# A minibinder for a MerR family regulator

Our target was a MerR family transcriptional regulator from Bacillales, possibly a single domain of it. The site was a mostly helical surface, with exposed hydrophobic side chains among charged ones, and it faced a 71-residue minibinder.

Target sequence: MYTVKEVAKKLELSEHAVRYYTDMELIPGVVRDSNNARLFNEESLNWLVGVKILKQCGMSLEDIKTYIDLCLEGDSTIQERYEIIRRQKERALLQLQEAKHRADYMEAKADYYLSIIKGDIVDGSNPAKWALENPAVPDFGLAAAAAKTQQR

Starting binder sequence: GNYGEVNMDAVNEFIDRLRRNPDDEDARSRLAYEVDDLFIGHDAFDEHKQFIEALKAKDYDRALELIKQLL

Backbone model:
Amino acid sequence: MYTVKEVAKKLELSEHAVRYYTDMELIPGVVRDSNNARLFNEESLNWLVGVKILKQCGMSLEDIKTYIDLCLEGDSTIQERYEIIRRQKERALLQLQEAKHRADYMEAKADYYLSIIKGDIVDGSNPAKWALENPAVPDFGLAAAAAKTQQR
Amino acid sequence: GNYGEVNMDAVNEFIDRLRRNPDDEDARSRLAYEVDDLFIGHDAFDEHKQFIEALKAKDYDRALELIKQLL
């Protein structure tokens, strides 16, 4: 049996988080000793690892509890559990796509500045200079970034 | 840890989506995720349970009220 302190150290969680997850009734198999201290066995430790991972993947405690309760019901809930995981997968893939778009934009902007530094082009993306150089057609550097994302 | 950092712009956006479509599973899930650390940081597990019940009941005004009580 493990104490809250031992579990927190082992899983790299705060003791507060371990207690909170237990009080939210997320962790099957947690018992109390004669001093009302929480005690964890190997099964409850495995459940805690799962909670940590799912929360790191962006699941709310509400969704994690639903998922764990479905797991405890057994094989009859496999389709429901798949649907929960599928929704989280789709959300994670959208976040990856958004991050890629940001990275592509910054890559193009960095390449643009390298060209200025090398003397190949003049800086047209500085708002402080737009009224002096080209007052009718602002250049935000967005065309270069958009062109790079289209090549992929 | 330091759980006082809730993005209220995101919370309000998800609440507005839920007001327009109470069955918006993505908005509900993202709202719940967004506010988890607010409840955890205040050690507010009773209020957190009430918030989850409000989401199940699609009582999004109550859910928002519970969030605001911790701000």

Every structure and outcome here came from computation, and none has been checked at the bench.

Binder helix 2 ran from target Arg91, past the Gly58–Ser60 loop, to target His16. Binder helix 3 lay against target Tyr20, Asp23, Met24 and Glu62. Each mutant changed one binder residue and was compared with the parent sequence, meaning the best design up to that point.

## Around target Leu61 and Glu62

We began on helix 3 with p.Leu55Asn, where the leucine only grazed target Glu62. Predicted binding was essentially unchanged. The asparagine made a hydrogen bond to that glutamate, and neighboring binder Lys56 reached target Glu62 and Thr66. Such exposed polar contacts may do little more than replace bonds to water.

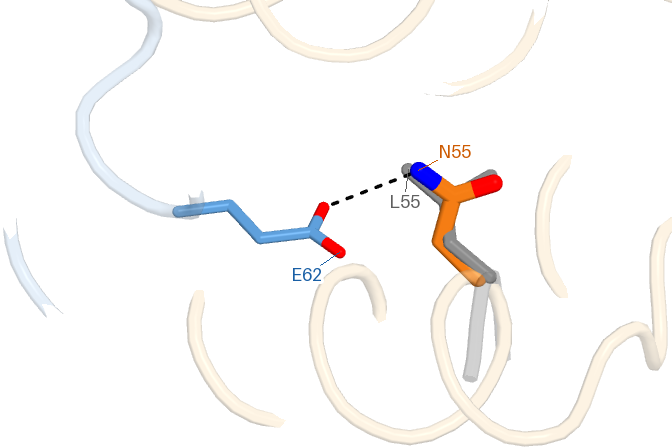
Close-up of p.Leu55Asn beside target Glu62, with the old side chain in gray, the new one in orange and target residues in blue. Only one of the repeated predictions is pictured each time, with dashes for its possible hydrogen bonds; the text goes by what most predictions agree on, which may be fewer bonds.

Next came p.Asp36Glu, on helix 2. The aspartate formed a salt bridge with target Lys55, lay against target Ser60 and Leu61, and hydrogen-bonded to the backbone of Leu61. This mutant ranked level with the parent sequence. Glutamate kept all those interactions, suggesting that the site could accommodate a carboxylate on a longer arm.

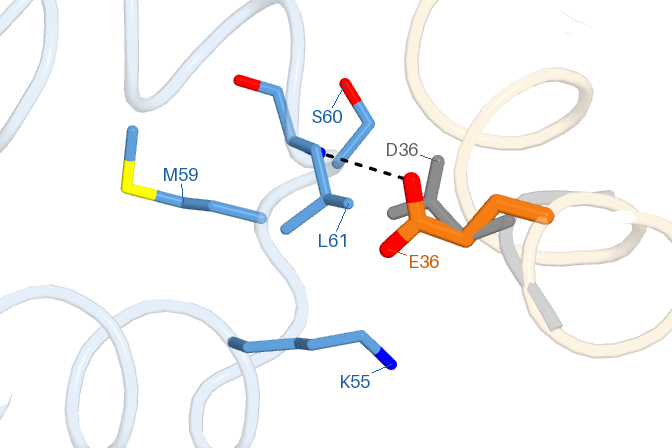
The p.Asp36Glu mutation with target Lys55, Met59, Ser60 and Leu61.

With p.Arg28Ile, a hydrophobic side chain replaced an arginine that bridged to target Glu62 and Asp63. The predicted effect was neutral. Isoleucine found no lasting partner, while binder Lys56 paired with target Glu62. Either the arginine's bridges were worth little or the lysine compensated.

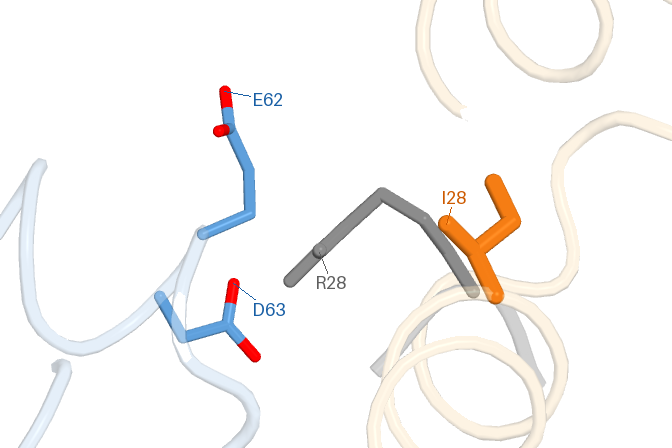
The p.Arg28Ile mutation with target Glu62 and Asp63.

Back at the aspartate that engaged target Lys55, Ser60 and Leu61, p.Asp36Ala trimmed the side chain to a methyl group. Predicted affinity fell sharply, and the binder could no longer be placed reliably on the target. Since glutamate had been tolerated, the carboxylate, which can accept a hydrogen bond from the target backbone, was probably what mattered.

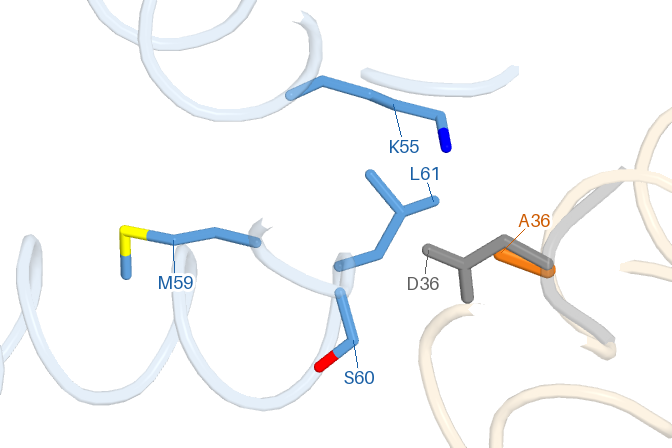
The p.Asp36Ala mutant laid onto the earlier design's pose, with target Lys55, Met59, Ser60 and Leu61.

## Where helix 2 turns into helix 3

In the connecting loop, p.Ala44Val enlarged a residue that just brushed target Tyr20. Predicted binding stayed about the same. Valine made no closer contact. The salt bridge from binder Asp36 to target Lys55 disappeared, hinting that the aspartate's value lay more in its backbone hydrogen bond and its fit.

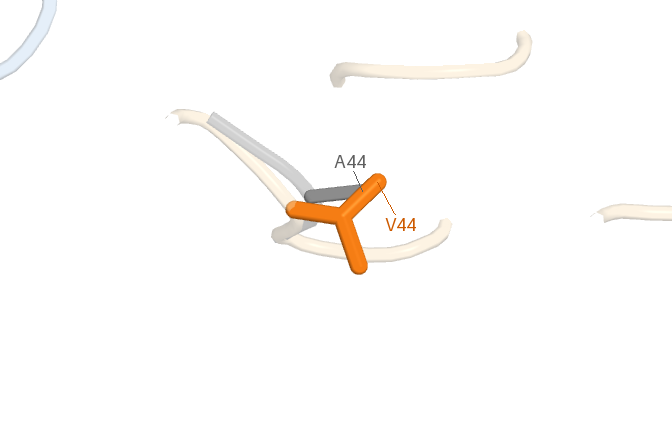
Close-up of p.Ala44Val, with no target residue near enough to be drawn.

The p.Lys49His mutation replaced a helix 3 lysine that did three jobs on the target: it hydrogen-bonded to the Asp23 backbone, rested on Met24 and formed a salt bridge with Glu25. The mutant ranked neither better nor worse. Histidine held none of these contacts steadily, so in this background they seemed dispensable.

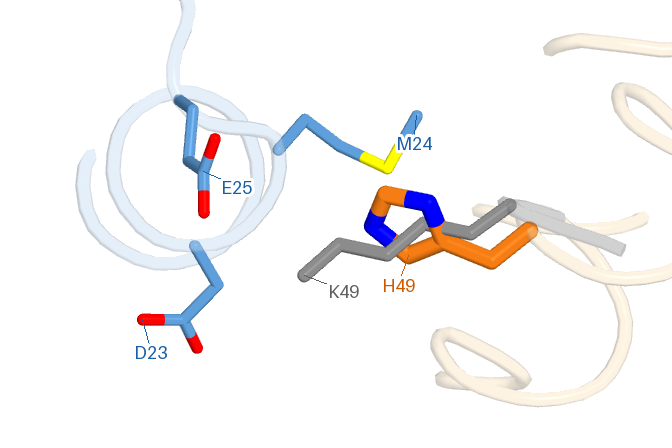
The p.Lys49His mutation with target Asp23, Met24 and Glu25.

Then came p.Ile40Pro, near the end of helix 2. The isoleucine nestled against target Tyr20 and Leu61, and made a backbone hydrogen bond with target His16. The predicted effect was strongly negative, and no dependable binding arrangement emerged. Proline lacks an amide hydrogen and strains helices, so it may have distorted the backbone as well as removing hydrophobic contact.

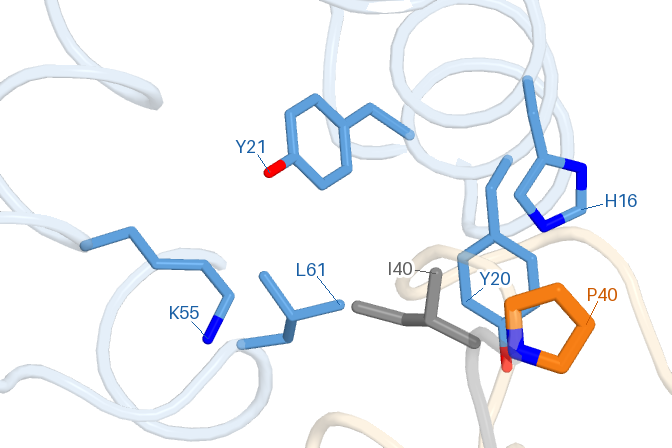
The p.Ile40Pro mutant laid onto the earlier design's pose, with target His16, Tyr20, Tyr21, Lys55 and Leu61.

## The early turns of helix 2

In p.Ser29Trp, the largest side chain replaced a small serine that hydrogen-bonded to target Asp63 and Arg91. This mutant ranked far worse, and its position on the target became uncertain. A bulky indole probably could not fit the polar space between those residues.

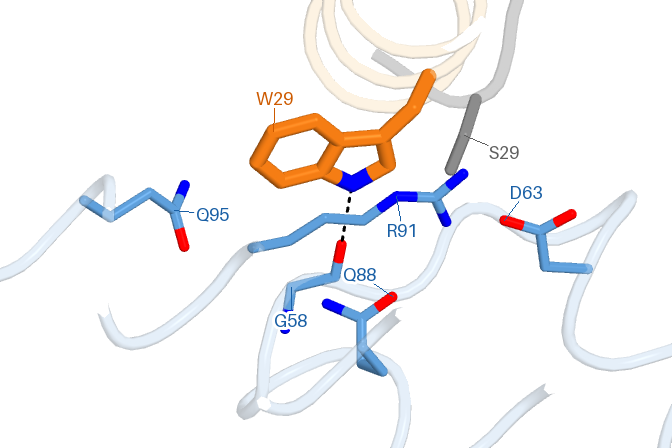
The p.Ser29Trp mutation with target Gly58, Asp63, Gln88, Arg91 and Gln95.

One turn earlier, p.Glu25Leu removed a negative charge that sat near the likewise negative target Asp63. Predicted affinity held steady. Leucine only skimmed target Arg87, and two links were lost, from binder Arg28 to target Asp63 and from binder Ser29 to target Arg91. Those losses may have offset any relief from repulsion.

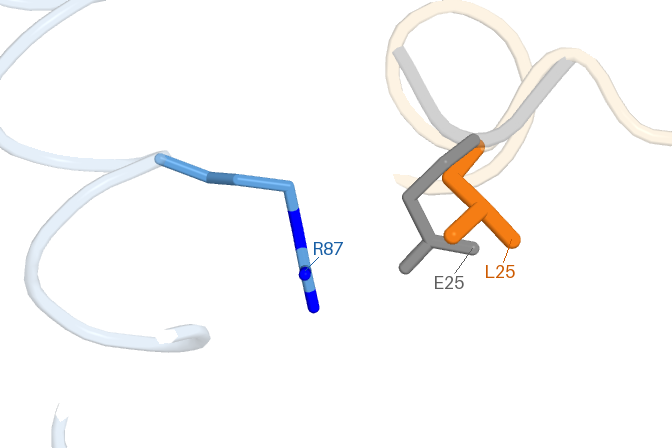
The p.Glu25Leu mutation with target Arg87.

The p.Tyr33Asn mutation took away an aromatic ring that covered target Gly58, Met59 and Ser60. Predicted binding was reduced. Asparagine still touched the target's glycine and serine but missed the methionine. A broad, flat ring likely covered this loop better than a short amide could.

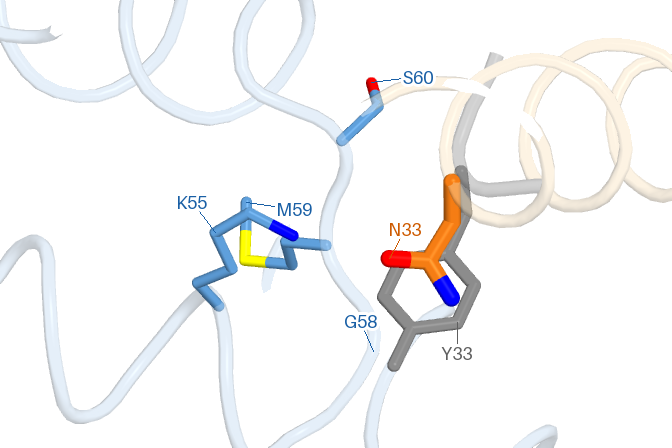
The p.Tyr33Asn mutation with target Lys55, Gly58, Met59 and Ser60.

Next door, p.Ala32Glu lengthened a residue that had only glancing contact with target Ser60 and Glu62. Predicted affinity rose, and this mutant became the parent sequence. The glutamate hydrogen-bonded to target Ser60 and lay along Glu62, gains that apparently outweighed its closeness to the negative target Asp63. Binder Lys56 also took over from Arg28 in pairing with target Glu62, though that pairing had appeared in neutral mutants too.

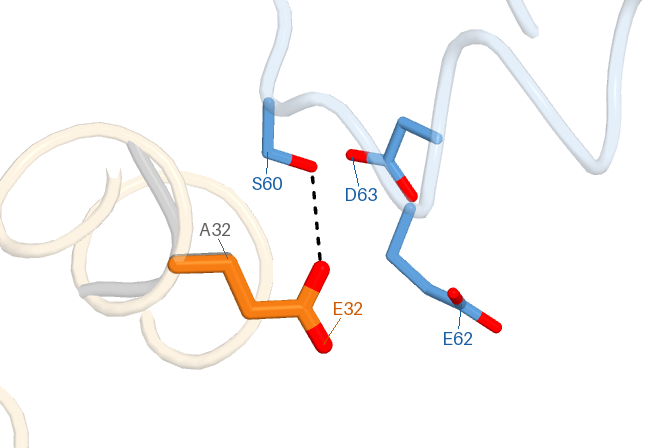
The p.Ala32Glu mutation with target Ser60, Glu62 and Asp63.

## The flanks of helix 2

With Glu32 carried forward, p.Phe39Asn replaced a ring that made only slight contact with target Tyr20. The mutant ranked worse. Asparagine was just as marginal a contact, but the surroundings shifted: binder Ser29 lost its bond to target Asp63, binder Asp37 its bridge to target Lys55, and binder Asp43 its contact with target His16. The phenylalanine may have supported the binder's own shape.

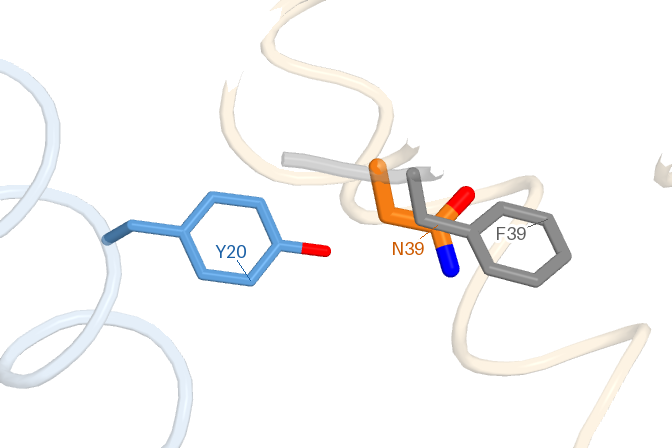
The p.Phe39Asn mutation with target Tyr20.

The p.Asp43Lys mutation reversed the charge of a loop residue resting against target His16. Its predicted effect was negligible. Lysine leaned on the same histidine, so this contact seemed indifferent to the sign of the charge.

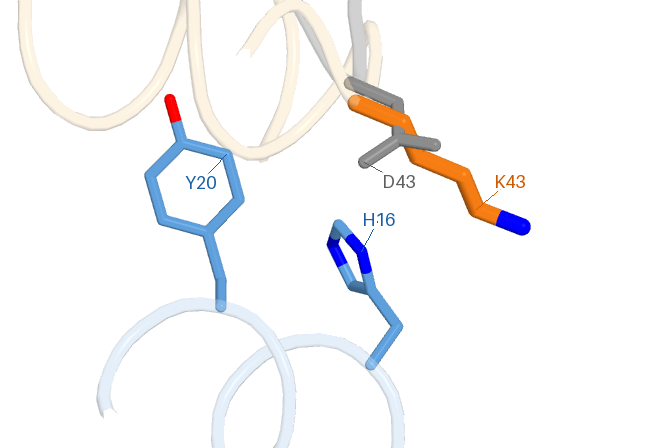
The p.Asp43Lys mutation with target His16 and Tyr20.

At the other flank, p.Arg30Lys altered an arginine that lay against target Arg91, positive beside positive. Predicted binding was about unchanged. Lysine kept the contact without the close approach of charges, suggesting that the repulsion had cost little.

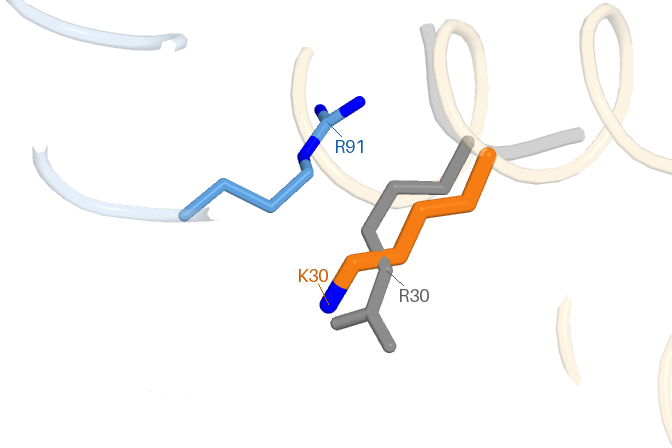
The p.Arg30Lys mutation with target Arg91.

## Facing target Tyr20, Met24 and Arg91

Early in helix 3, p.Phe45Pro removed a ring seated on target Tyr20, Asp23 and Met24. This mutation was expected to reduce affinity severely, and the modelled complex had no trustworthy pose. Proline probably covered too little of this largely hydrophobic patch, and may have constrained the backbone unfavorably.

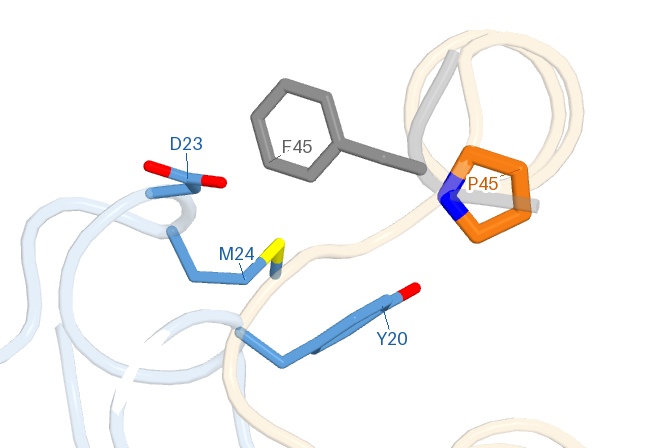
The p.Phe45Pro mutant laid onto the earlier design's pose, with target Tyr20, Asp23 and Met24.

Returning to the arginine alongside target Arg91, p.Arg30Gln removed the charge altogether. The ranking hardly moved. Glutamine touched the same target residue, as lysine had, so a long polar side chain appeared sufficient, charged or not.

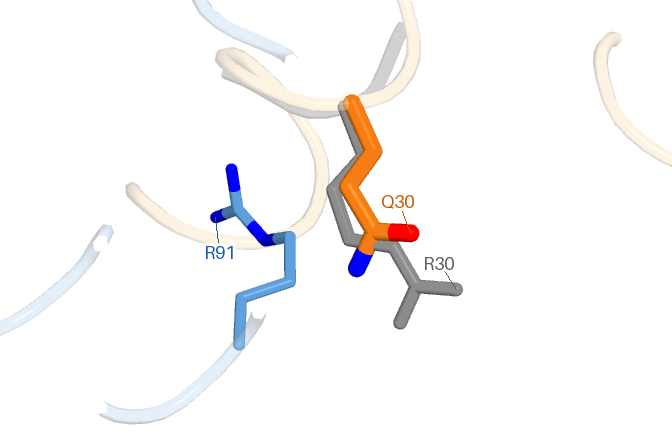
The p.Arg30Gln mutation with target Arg91.

With p.Phe45Ile, a branched aliphatic side chain replaced the ring on target Tyr20, Asp23 and Met24. Predicted binding was improved, and the mutation joined Glu32 in the parent sequence. Isoleucine kept all three contacts. Binder Lys49 also regained its interactions with target Asp23, Met24 and Glu25, which the preceding parent had lacked. A more compact hydrophobic residue may have let helix 3 settle more snugly.

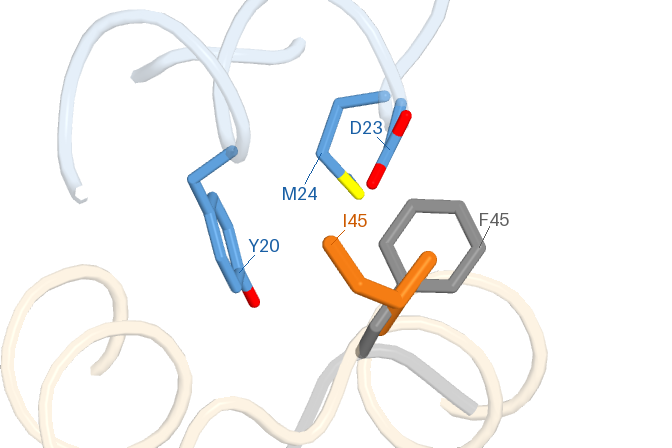
The p.Phe45Ile mutation with target Tyr20, Asp23 and Met24.

On this background, p.Lys49Gln replaced the lysine that touched target Asp23, Met24 and Glu25. Predicted affinity dropped steeply. Glutamine made no stable contact, and binder Ile45 slipped off target Met24. Histidine had lost the same lysine contacts harmlessly, but next to Phe45. The lysine may have mattered more beside isoleucine, although replacement and background both differed, so the cause remained open.

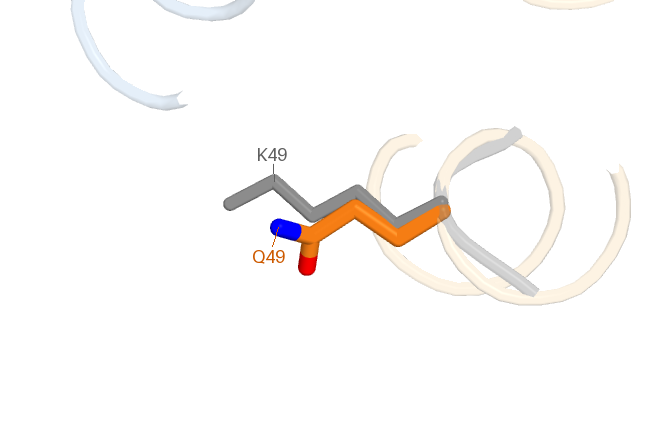
Close-up of p.Lys49Gln, with the old binder laid onto the new pose and no target residue near enough to be drawn.

The p.Phe39Ile mutation revisited the ring at the fringe of target Tyr20. The predicted effect was negative. Isoleucine made fuller contact with that tyrosine, yet, as with asparagine, the links from binder Ser29 to target Asp63 and from binder Asp37 to target Lys55 were lost. Binder Asp36 also left target Ser60. Since polar and aliphatic replacements both ranked worse, the ring's shape probably helped position helix 2.

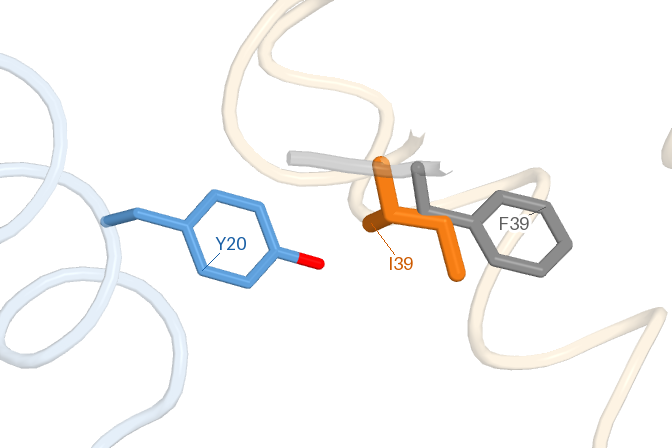
The p.Phe39Ile mutation with target Tyr20.

## The whole interface

The best design overall carried p.Ala32Glu and p.Phe45Ile. It ranked far better than the starting binder, and its interface was predicted with confidence.

Final binder sequence: GNYGEVNMDAVNEFIDRLRRNPDDEDARSRLEYEVDDLFIGHDAIDEHKQFIEALKAKDYDRALELIKQLL

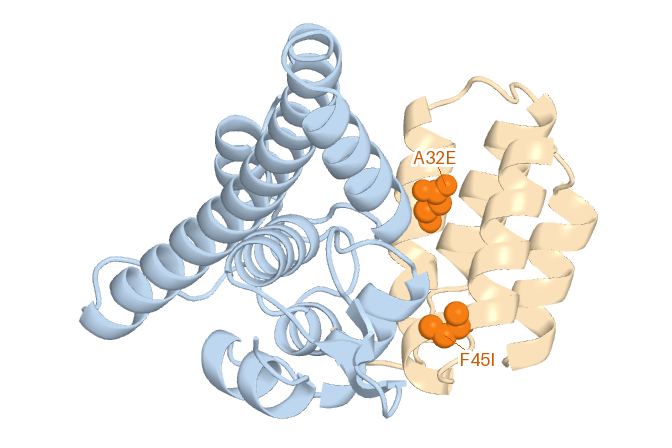
The final complex, with the target in pale blue, the binder in pale orange and the side chains that differ from the start as orange spheres.

So what did this target want? Along its Gly58–Leu61 stretch, the predictions favored three binder side chains: glutamate at 32 to bond with target Ser60, a broad ring at 33 to cover the loop, and a carboxylate at 36 to meet the target Leu61 backbone. Nearby, they favored a small polar serine at 29, between target Asp63 and Arg91.

On the patch formed by target Tyr20, Met24 and Leu61, they favored isoleucines at binder positions 40 and 45, backed by phenylalanine at 39. With Ile45 in place, they also favored lysine at 49, reaching the target's Asp23 backbone and Glu25. Binder positions 25, 28, 30, 43, 44 and 55 tolerated the substitutions tried, and adding or removing charge at these margins made little predicted difference.

The changes to avoid, according to the predictions, were proline at binder position 40 or 45, a bulky residue at 29, loss of the carboxylate at 36, loss of the rings at 33 and 39, and glutamine at 49 alongside Ile45.